# Reshaping a nanobody against a phage tail assembly chaperone

The target was the phage tail assembly chaperone protein (TAC) from Carboxydocella.

Target sequence, possibly a single domain: MSKYLAFEDIINKPDLDEKELFVPEWDGYVKIRGLTKAQQQAMRRQASTANGQIDTDKLETIMLASCLVEPAITMDQAEQLKNKSAAAIDRILREILELAGLTEEAQKEAMKSFRPGV

Starting nanobody, numbered sequentially along the chain: QVQLVESGGGLVQPGGSLRLSCAASGSISSFFIIGWYRQAPGEQRESVASMHLQVIIIYADSVKGRFTISRDNAKNTVALQMNSLKPEDTAVYYCHALKLTADGQDNYWGQGTQVTVSS

This is the structural model for those sequences.
């Protein structure tokens, strides 16, 4: 066996984590799941403006709709959910960002661009 | 293009306070991440405090309870209030901003401001 992965080994291995979150404001649990690369790219396209920038409010809605698996919700329901406690929604979004690796990837890439003194 | 200009660094005694400010040339509401990094001599650069999606705040463990990040959208500024400063907080502090794009990200850095905590 090679020490390197074969393509079939990669494709067949489940690699998305799920996480249960207690939401004190609602006295209950929700479940979130990470995103595939294809899902992340689709999310960015859906949130894009005409100038190639990302509408962050729309991105939040898409993250809720895409990453909540219990309860599974539609885009319209995700918009309604944003009328709930900001503390609860922000906690869920923070956990989604961490589980999907968006914050870690962004910071790692940012460190590559760091050029002090220029 | 976005320009970031830090101010508010200086020399303080242990236990003292400083407030850093970062002025941005564009709207700060468009950033996926805006926040502060620091680098001490001989150390790796580290994230100190960051604001994600305009509202989600993350602090390094070493500064929790002592530092507070805040924003003023009208002035296009982000501030870092640093209380109970320790010699270990001595570093150059950099403002950092990140915009997501459809297939990547744009990163912006300030020139840095020196914070020295010494008796």
């Amino acid at each position: 066996m090679s020490k390197y992965l074969a393509f079939e080994d990669i494709i067949n291995k489940p690699d998305l984590d799920e996480k249960e979150l207690f939401v004190p404001e609602w006295d209950g649990y929700v479940k979130i799941r990470g995103l595939t690369k294809a899902q992340q790219q689709a999310m960015r396209r859906q949130a894009s403006t005409a100038n190639g920038q990302i509408d962050t409010d729309k991105l939040e809605t898409i993250m809720l709709a895409s990453c909540l698996v219990e309860p599974a919700i539609t885009m319209d329901q995700a918009e309604q959910l944003k009328n709930k406690s900001a503390a609860a929604i922000d906690r869920i979004l923070r956990e989604i960002l961490e589980l999907a690796g968006l914050t870690e990837e962004a910071q790692k890439e940012a460190m590559k661009s760091f050029r002090p003194g220029v | 293009q976005v320009q970031l200009v830090e101010s508010g660094g200086g020399l303080v005694q242990p236990g003292g306070s400083l407030r850093l400010s970062c002025a941005a040339s564009g709207s700060i509401s468009s950033f996926f991440i805006i926040g502060w990094y620091r680098q001490a001599p001989g150390e790796q650069r580290e994230s100190v405090a960051s604001m994600h999606l305009q509202v989600i705040i993350i602090y390094a463990d070493s500064v929790k309870g002592r530092f507070t990040i805040s924003r003023d959208n009208a002035k296009n500024t982000v501030a870092l209030q640093m209380n109970s400063l320790k010699p270990e907080d001595t570093a150059v502090y950099y403002c950092h901003a990140l915009k997501l794009t459809a297939d990547g990200q744009d990163n912006y850095w300030g020139q840095g401001t020196q914070v020295t905590v010494s008796s």

All structures and outcomes here were predicted by models, and none was checked by experiment.

## CDR3 and CDR1

The first step was T101Y in the binder's CDR3, where Thr101 only grazed the target's Arg44, Gly52, Gln53 and Ile54. The modelled interface improved, and this design became the baseline, the best so far and the one on which the next changes were made. Tyr101 lay against Gly52 and Gln53 and made a backbone hydrogen bond to Arg44. Its ring probably covered this target loop better than the short threonine had.

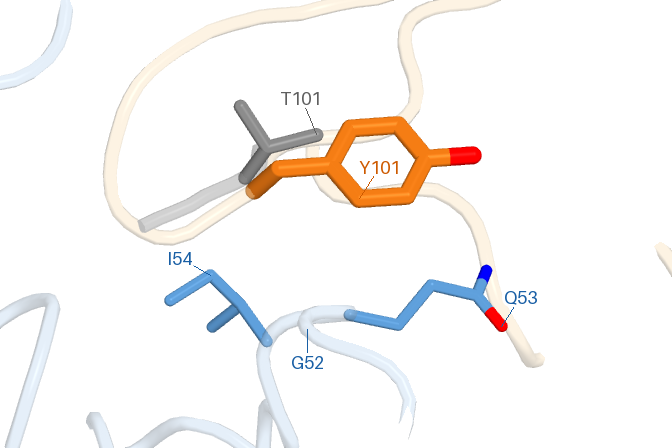
T101Y, with the old side chain in gray, the new one in orange and target residues Gly52, Gln53 and Ile54 in blue. Dashes in these pictures mark polar contacts in a single prediction; the discussion ignores those that don't recur across predictions.

Next came F32S/Q105H. Phe32 in CDR1 rested on the target's Leu59, Leu102 and Thr103, while Gln105 in CDR3 touched target Ala106 and Glu109 and hydrogen-bonded to the Ala106 backbone. The pair was predicted to be harmful and was dropped. Neither new residue could be placed reliably, so no contacts were available to explain the result.

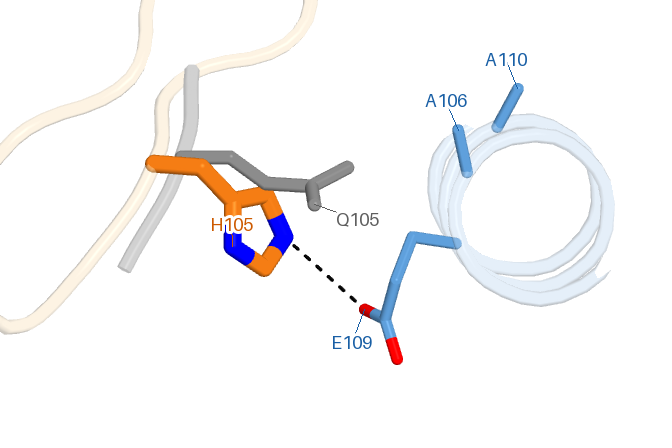
Q105H beside target residues Ala106, Glu109 and Ala110.

## CDR2 and the target's helices

In H52Y/Q54R, the binder's His52 had touched target Leu97 and Thr103, and its Gln54 had just reached target Thr56. Predicted affinity was higher, and both changes were kept. Tyr52 retained the histidine's partners, while Arg54 hydrogen-bonded to Thr56 and formed a salt bridge with target Asp57. Charge pairing may have contributed, although neither change was tried alone.

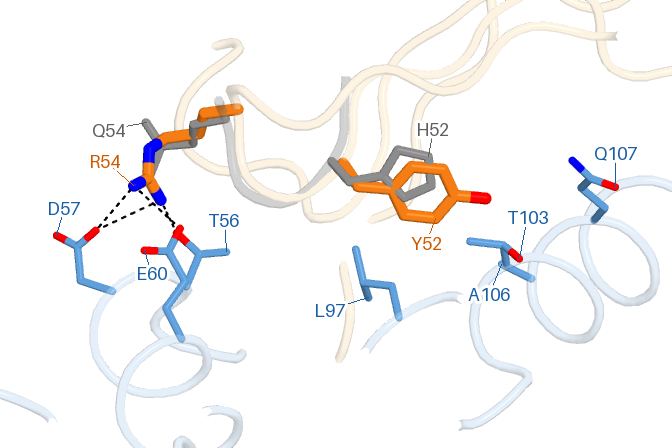
H52Y/Q54R among target residues including Thr56, Asp57, Leu97 and Thr103.

L53V/I58D altered the binder's Leu53, which sat against target Thr56, Glu60 and Met63, and its Ile58, which leaned on target Arg94. The design was inferior by the score and was set aside. Asp58 formed a salt bridge with Arg94, but Val53 fell short of Met63, and the binder's Tyr52 and Ile56 lost touch with target Leu97. Poorer hydrophobic packing may have outweighed the new charge pair.

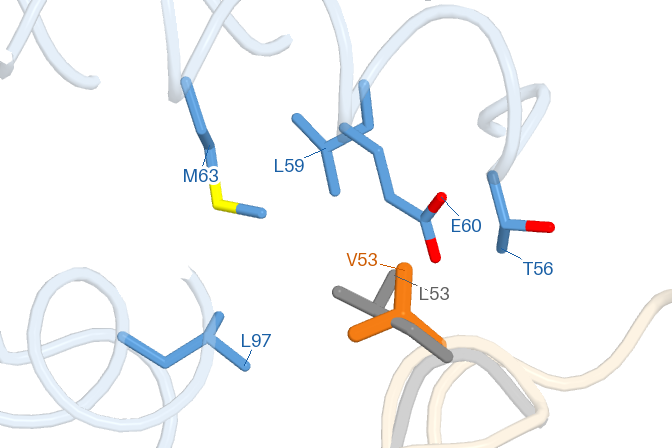
L53V with target residues Thr56, Leu59, Glu60, Met63 and Leu97.

L53F/Y101V enlarged the same leucine and removed the binder's ring from target Gly52 and Gln53. The modelled interface deteriorated, so the baseline stood. Phe53 additionally reached target Leu59 and Leu97, whereas Val101 kept the backbone bond to target Arg44 but gave up the loop packing. Either that loss or excess bulk at position 53 could have been responsible.

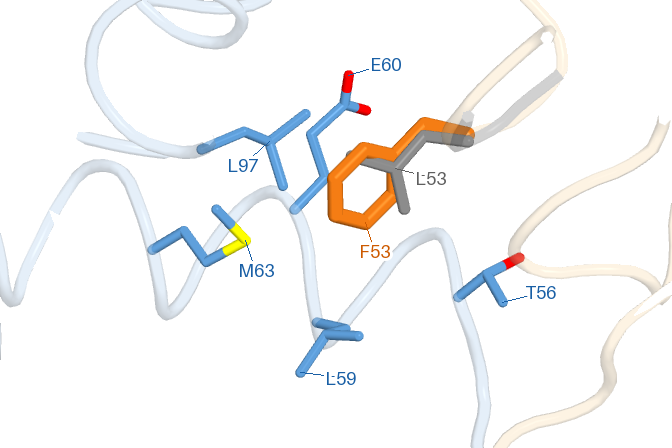
L53F facing target residues Thr56, Leu59, Glu60, Met63 and Leu97.

## The C-terminal side of CDR3

Before Q105D/N107H, the binder's Gln105 touched target Glu109 and its Asn107 touched target Ser113. The pair was predicted to be helpful and joined the baseline. Asp105 formed a salt bridge with target Arg44, and His107 spread across Glu109, Ala110 and Ser113 on the target helix. A complementary charge and a broader side chain plausibly made up for the contacts that binder Leu100 and Gly104 lost with Arg44.

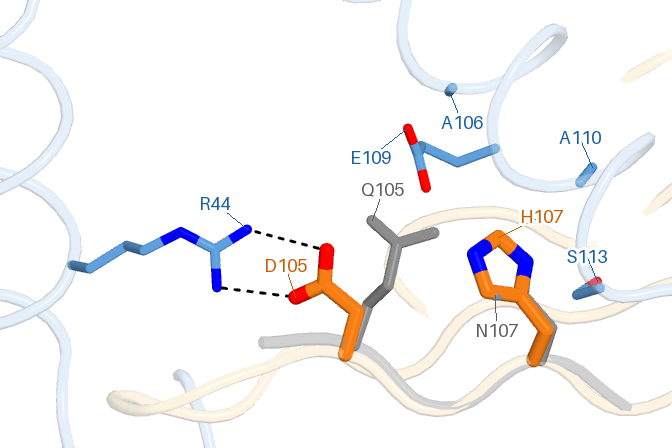
Q105D/N107H with target residues Arg44, Ala106, Glu109, Ala110 and Ser113.

## CDR2 and CDR3 along the target's helices and loop

I58K replaced a binder isoleucine that now lay against target Thr103. Predicted affinity was lower, and Ile58 stayed. Lys58 kept that contact and paired with target Glu98, but packing shifted nearby: binder Tyr52 lost target Leu97, and binder Leu53 traded target Glu60 for Leu97. As with Asp58, a salt bridge may have been a poor exchange for the packing that isoleucine supported.

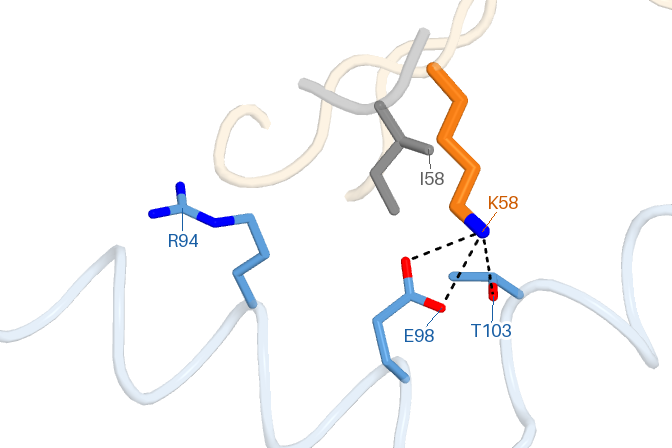
I58K near target residues Arg94, Glu98 and Thr103.

Y52F removed only the hydroxyl from the binder ring that rested on target Leu97 and Thr103. This step was inferior by the score and was not retained. Phe52 touched the same residues, so the contacts did not explain the preference for tyrosine.

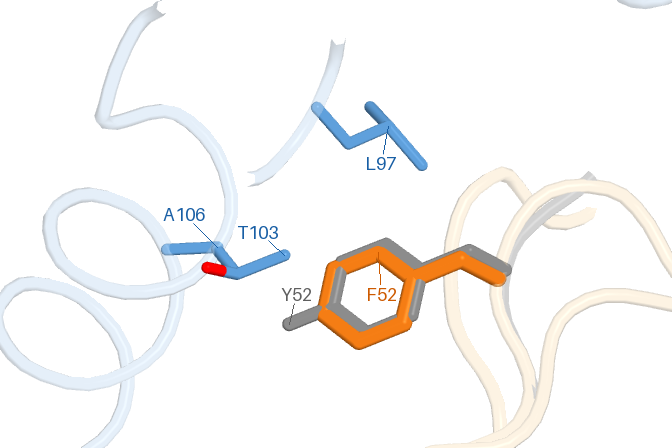
Y52F against target residues Leu97, Thr103 and Ala106.

With V55S, the binder gave up a valine that scarcely met target Asp90. The modelled interface improved, and the change was carried forward. Ser55 hydrogen-bonded to Asp90, and its neighbour Ile56 now touched that residue too. A small hydrogen-bond donor probably suited the carboxylate better than a nonpolar side chain did.

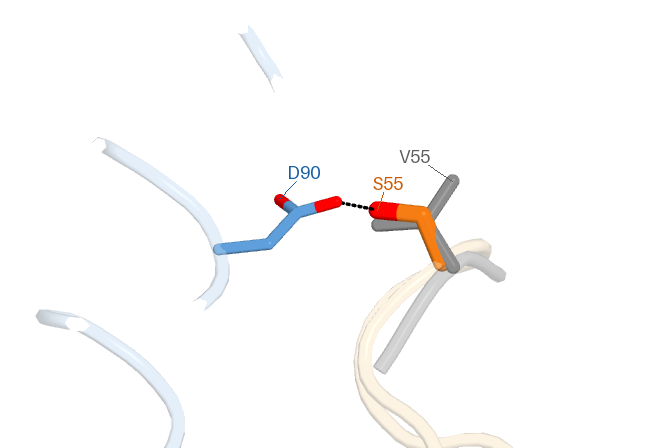
V55S next to target residue Asp90.

Y52F/K99E/Y101R combined the hydroxyl removal with two changes in CDR3, where Lys99 brushed target Gln53 and Tyr101 covered target Gly52 and Gln53. Predicted affinity was lower, and all three were discarded. Phe52 kept its partners and Glu99 remained peripheral, while Arg101 lost the loop packing. A backbone bond between binder Leu100 and target Ile54 also vanished. Because Y52F had been unfavorable alone, the role of the CDR3 changes was uncertain.

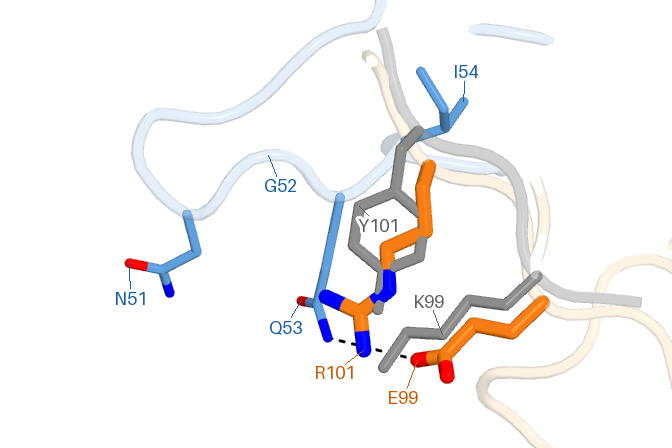
K99E/Y101R along target residues Asn51, Gly52, Gln53 and Ile54.

L53R put a charge where the binder's leucine met target Glu60 and Met63. The modelled interface deteriorated sharply, and Leu53 remained. Arg53 formed salt bridges with target Asp57 and Glu60 and a hydrogen bond to Thr56, yet lost Met63. The likely lesson was that polar bonds could not repay the cost of placing a charge in a partly hydrophobic site.

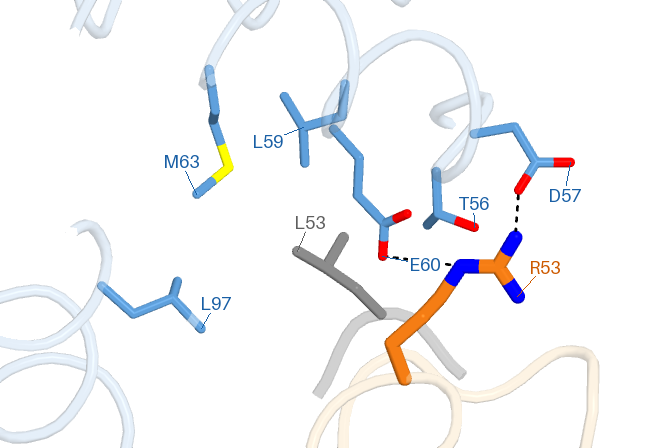
L53R among target residues Thr56, Asp57, Leu59, Glu60, Met63 and Leu97.

K99H changed the binder lysine that lightly touched target Gln53. It was predicted to be harmless but offered no clear gain, so the baseline was unchanged. His99 lay more fully against Gln53, a contact that apparently mattered little.

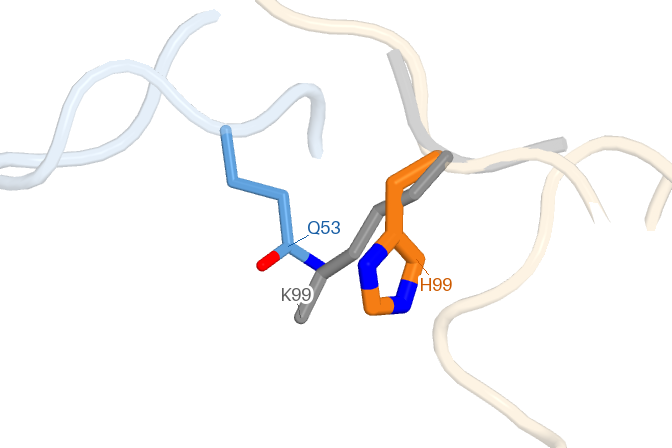
K99H beside target residue Gln53.

Y52R/L53F/K99Y replaced three binder residues: Tyr52 on target Leu97 and Thr103, Leu53 on target Glu60 and Met63, and Lys99 at the edge of target Gln53. The design was far inferior by the score and was abandoned. No reliable bound arrangement emerged, so the loss could not be traced to any one change.

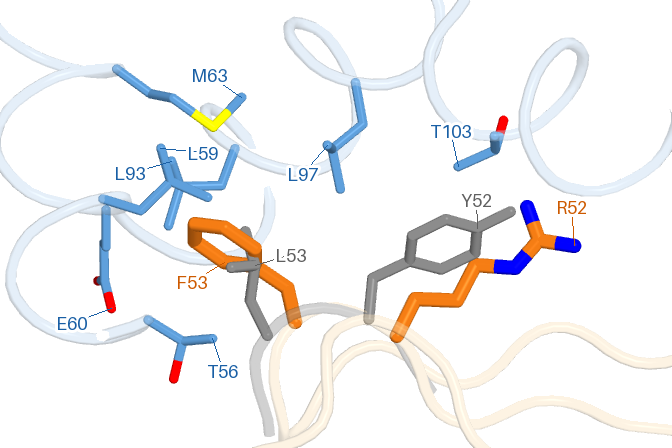
Y52R/L53F with target residues including Glu60, Met63, Leu97 and Thr103.

## The three CDRs around the target's loop and adjoining helices

A102V enlarged a CDR3 alanine whose backbone hydrogen-bonded to that of target Gly52. Predicted affinity was about the same, and alanine stayed. Val102 preserved the bond and added packing on target Ser48 and Gly52, which suggested that extra side-chain contact was worth little here.

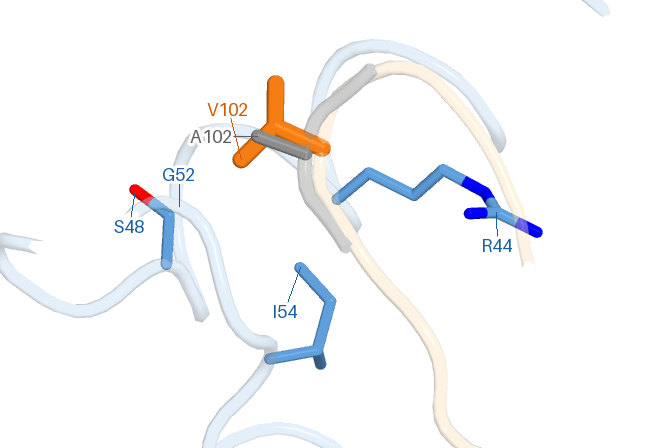
A102V near target residues Arg44, Ser48, Gly52 and Ile54.

S30N/I56V/A102E involved all three CDRs. Binder Ser30 had skimmed target Thr56, Ile56 had lain on target Asp90, Leu93, Arg94 and Leu97, and Ala102 had held its bond to target Gly52. The combination was superior by the score and became the baseline. Asn30 hydrogen-bonded to Thr56 and to the target backbone at Ile54 and Thr56. Val56 kept the isoleucine's partners, and Glu102 added contact with target Arg45 and Ser48. The asparagine's amide may have anchored CDR1, but its effect was not isolated.

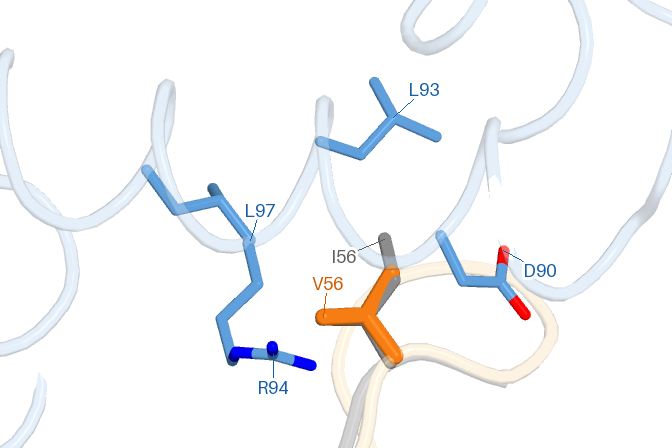
I56V against target residues Asp90, Leu93, Arg94 and Leu97.

In L53Y/Y101F, the binder's Leu53 had been nestled among target Leu59, Glu60, Met63 and Leu93, with its Tyr101 still on target Gly52 and Gln53. Predicted affinity was much lower, and the pair was rejected. Phe101 reproduced the tyrosine's contacts. Tyr53 reached target Leu97 but lost Met63 and Leu93, and binder Arg54 let go of Glu60. This pointed to a poorly fitting ring at position 53, without excluding a cost from Y101F.

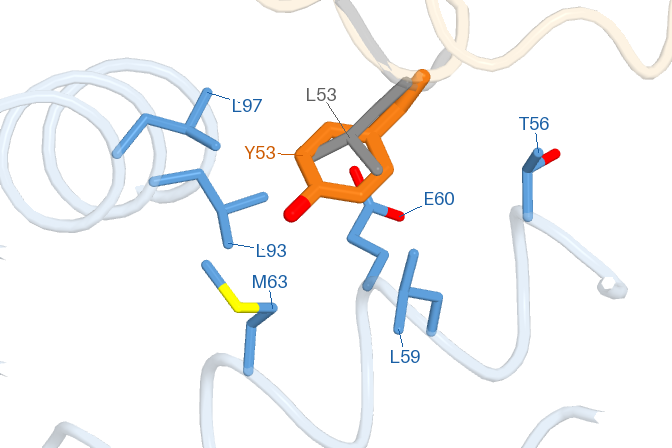
L53Y among target residues including Leu59, Glu60, Met63, Leu93 and Leu97.

E102V replaced the binder glutamate lying against target Arg45 and Ser48. The modelled interface was essentially as good as before, and Glu102 was retained. Val102 touched target Ser48 and Gly52 and kept the backbone bond. Since valine had matched both alanine and glutamate, the earlier triple change probably owed its gain to position 30 or 56 of the binder.

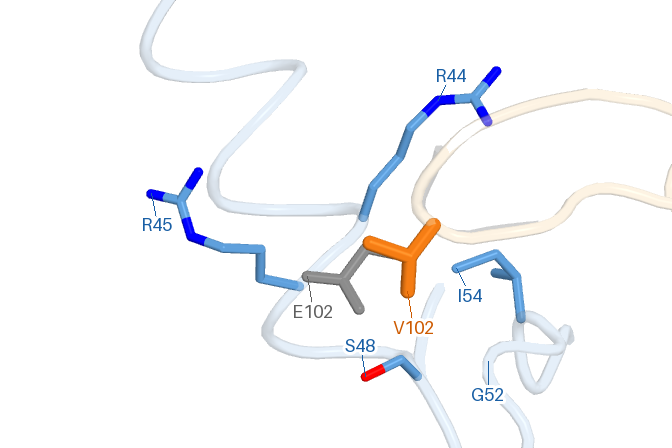
E102V with target residues Arg44, Arg45, Ser48, Gly52 and Ile54.

## The whole interface

The best design carried S30N/H52Y/Q54R/V55S/I56V/T101Y/A102E/Q105D/N107H. It was far superior to the start by the score, and its interface was predicted with confidence.

Final sequence: QVQLVESGGGLVQPGGSLRLSCAASGSISNFFIIGWYRQAPGEQRESVASMYLRSVIIYADSVKGRFTISRDNAKNTVALQMNSLKPEDTAVYYCHALKLYEDGDDHYWGQGTQVTVSS

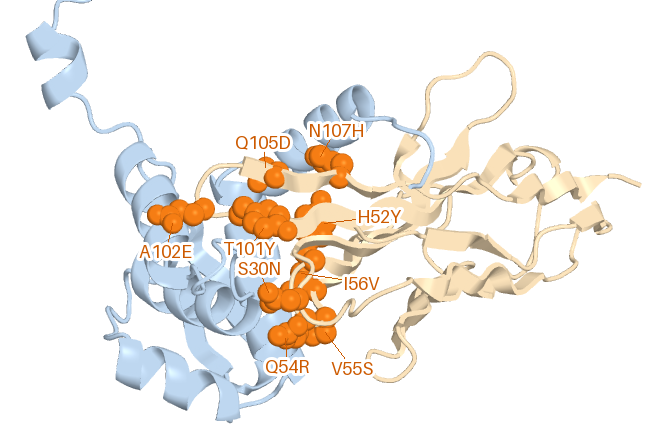
The final complex, with the target in pale blue, the binder in pale orange and side chains that differ from the start as orange spheres.

Against this target, the predictions favored a CDR2 that packed closely on the helices, with tyrosine at 52, leucine at 53, and aliphatic residues at 56 and 58. Around that core, the preferred designs had matched polar partners: binder Asn30 with target Thr56, Arg54 with target Asp57, Ser55 with target Asp90, and Asp105 with target Arg44.

In CDR3, they favored tyrosine at 101 over the target's Gly52 and Gln53, flanked by backbone hydrogen bonds from positions 100 and 102. Binder His107 and the unchanged framework residues Tyr37, Tyr94 and Trp109 covered the target around Ala110 to Phe114. Binder position 102 tolerated varied side chains, and 99 accepted histidine.

The changes to avoid were a charge at binder position 53 or 58 and loss of the Tyr52 hydroxyl. Every design that replaced Leu53 had lower predicted affinity, although only arginine was tried alone. New salt bridges did not rescue designs that disturbed the packing on target Met63 or Leu97.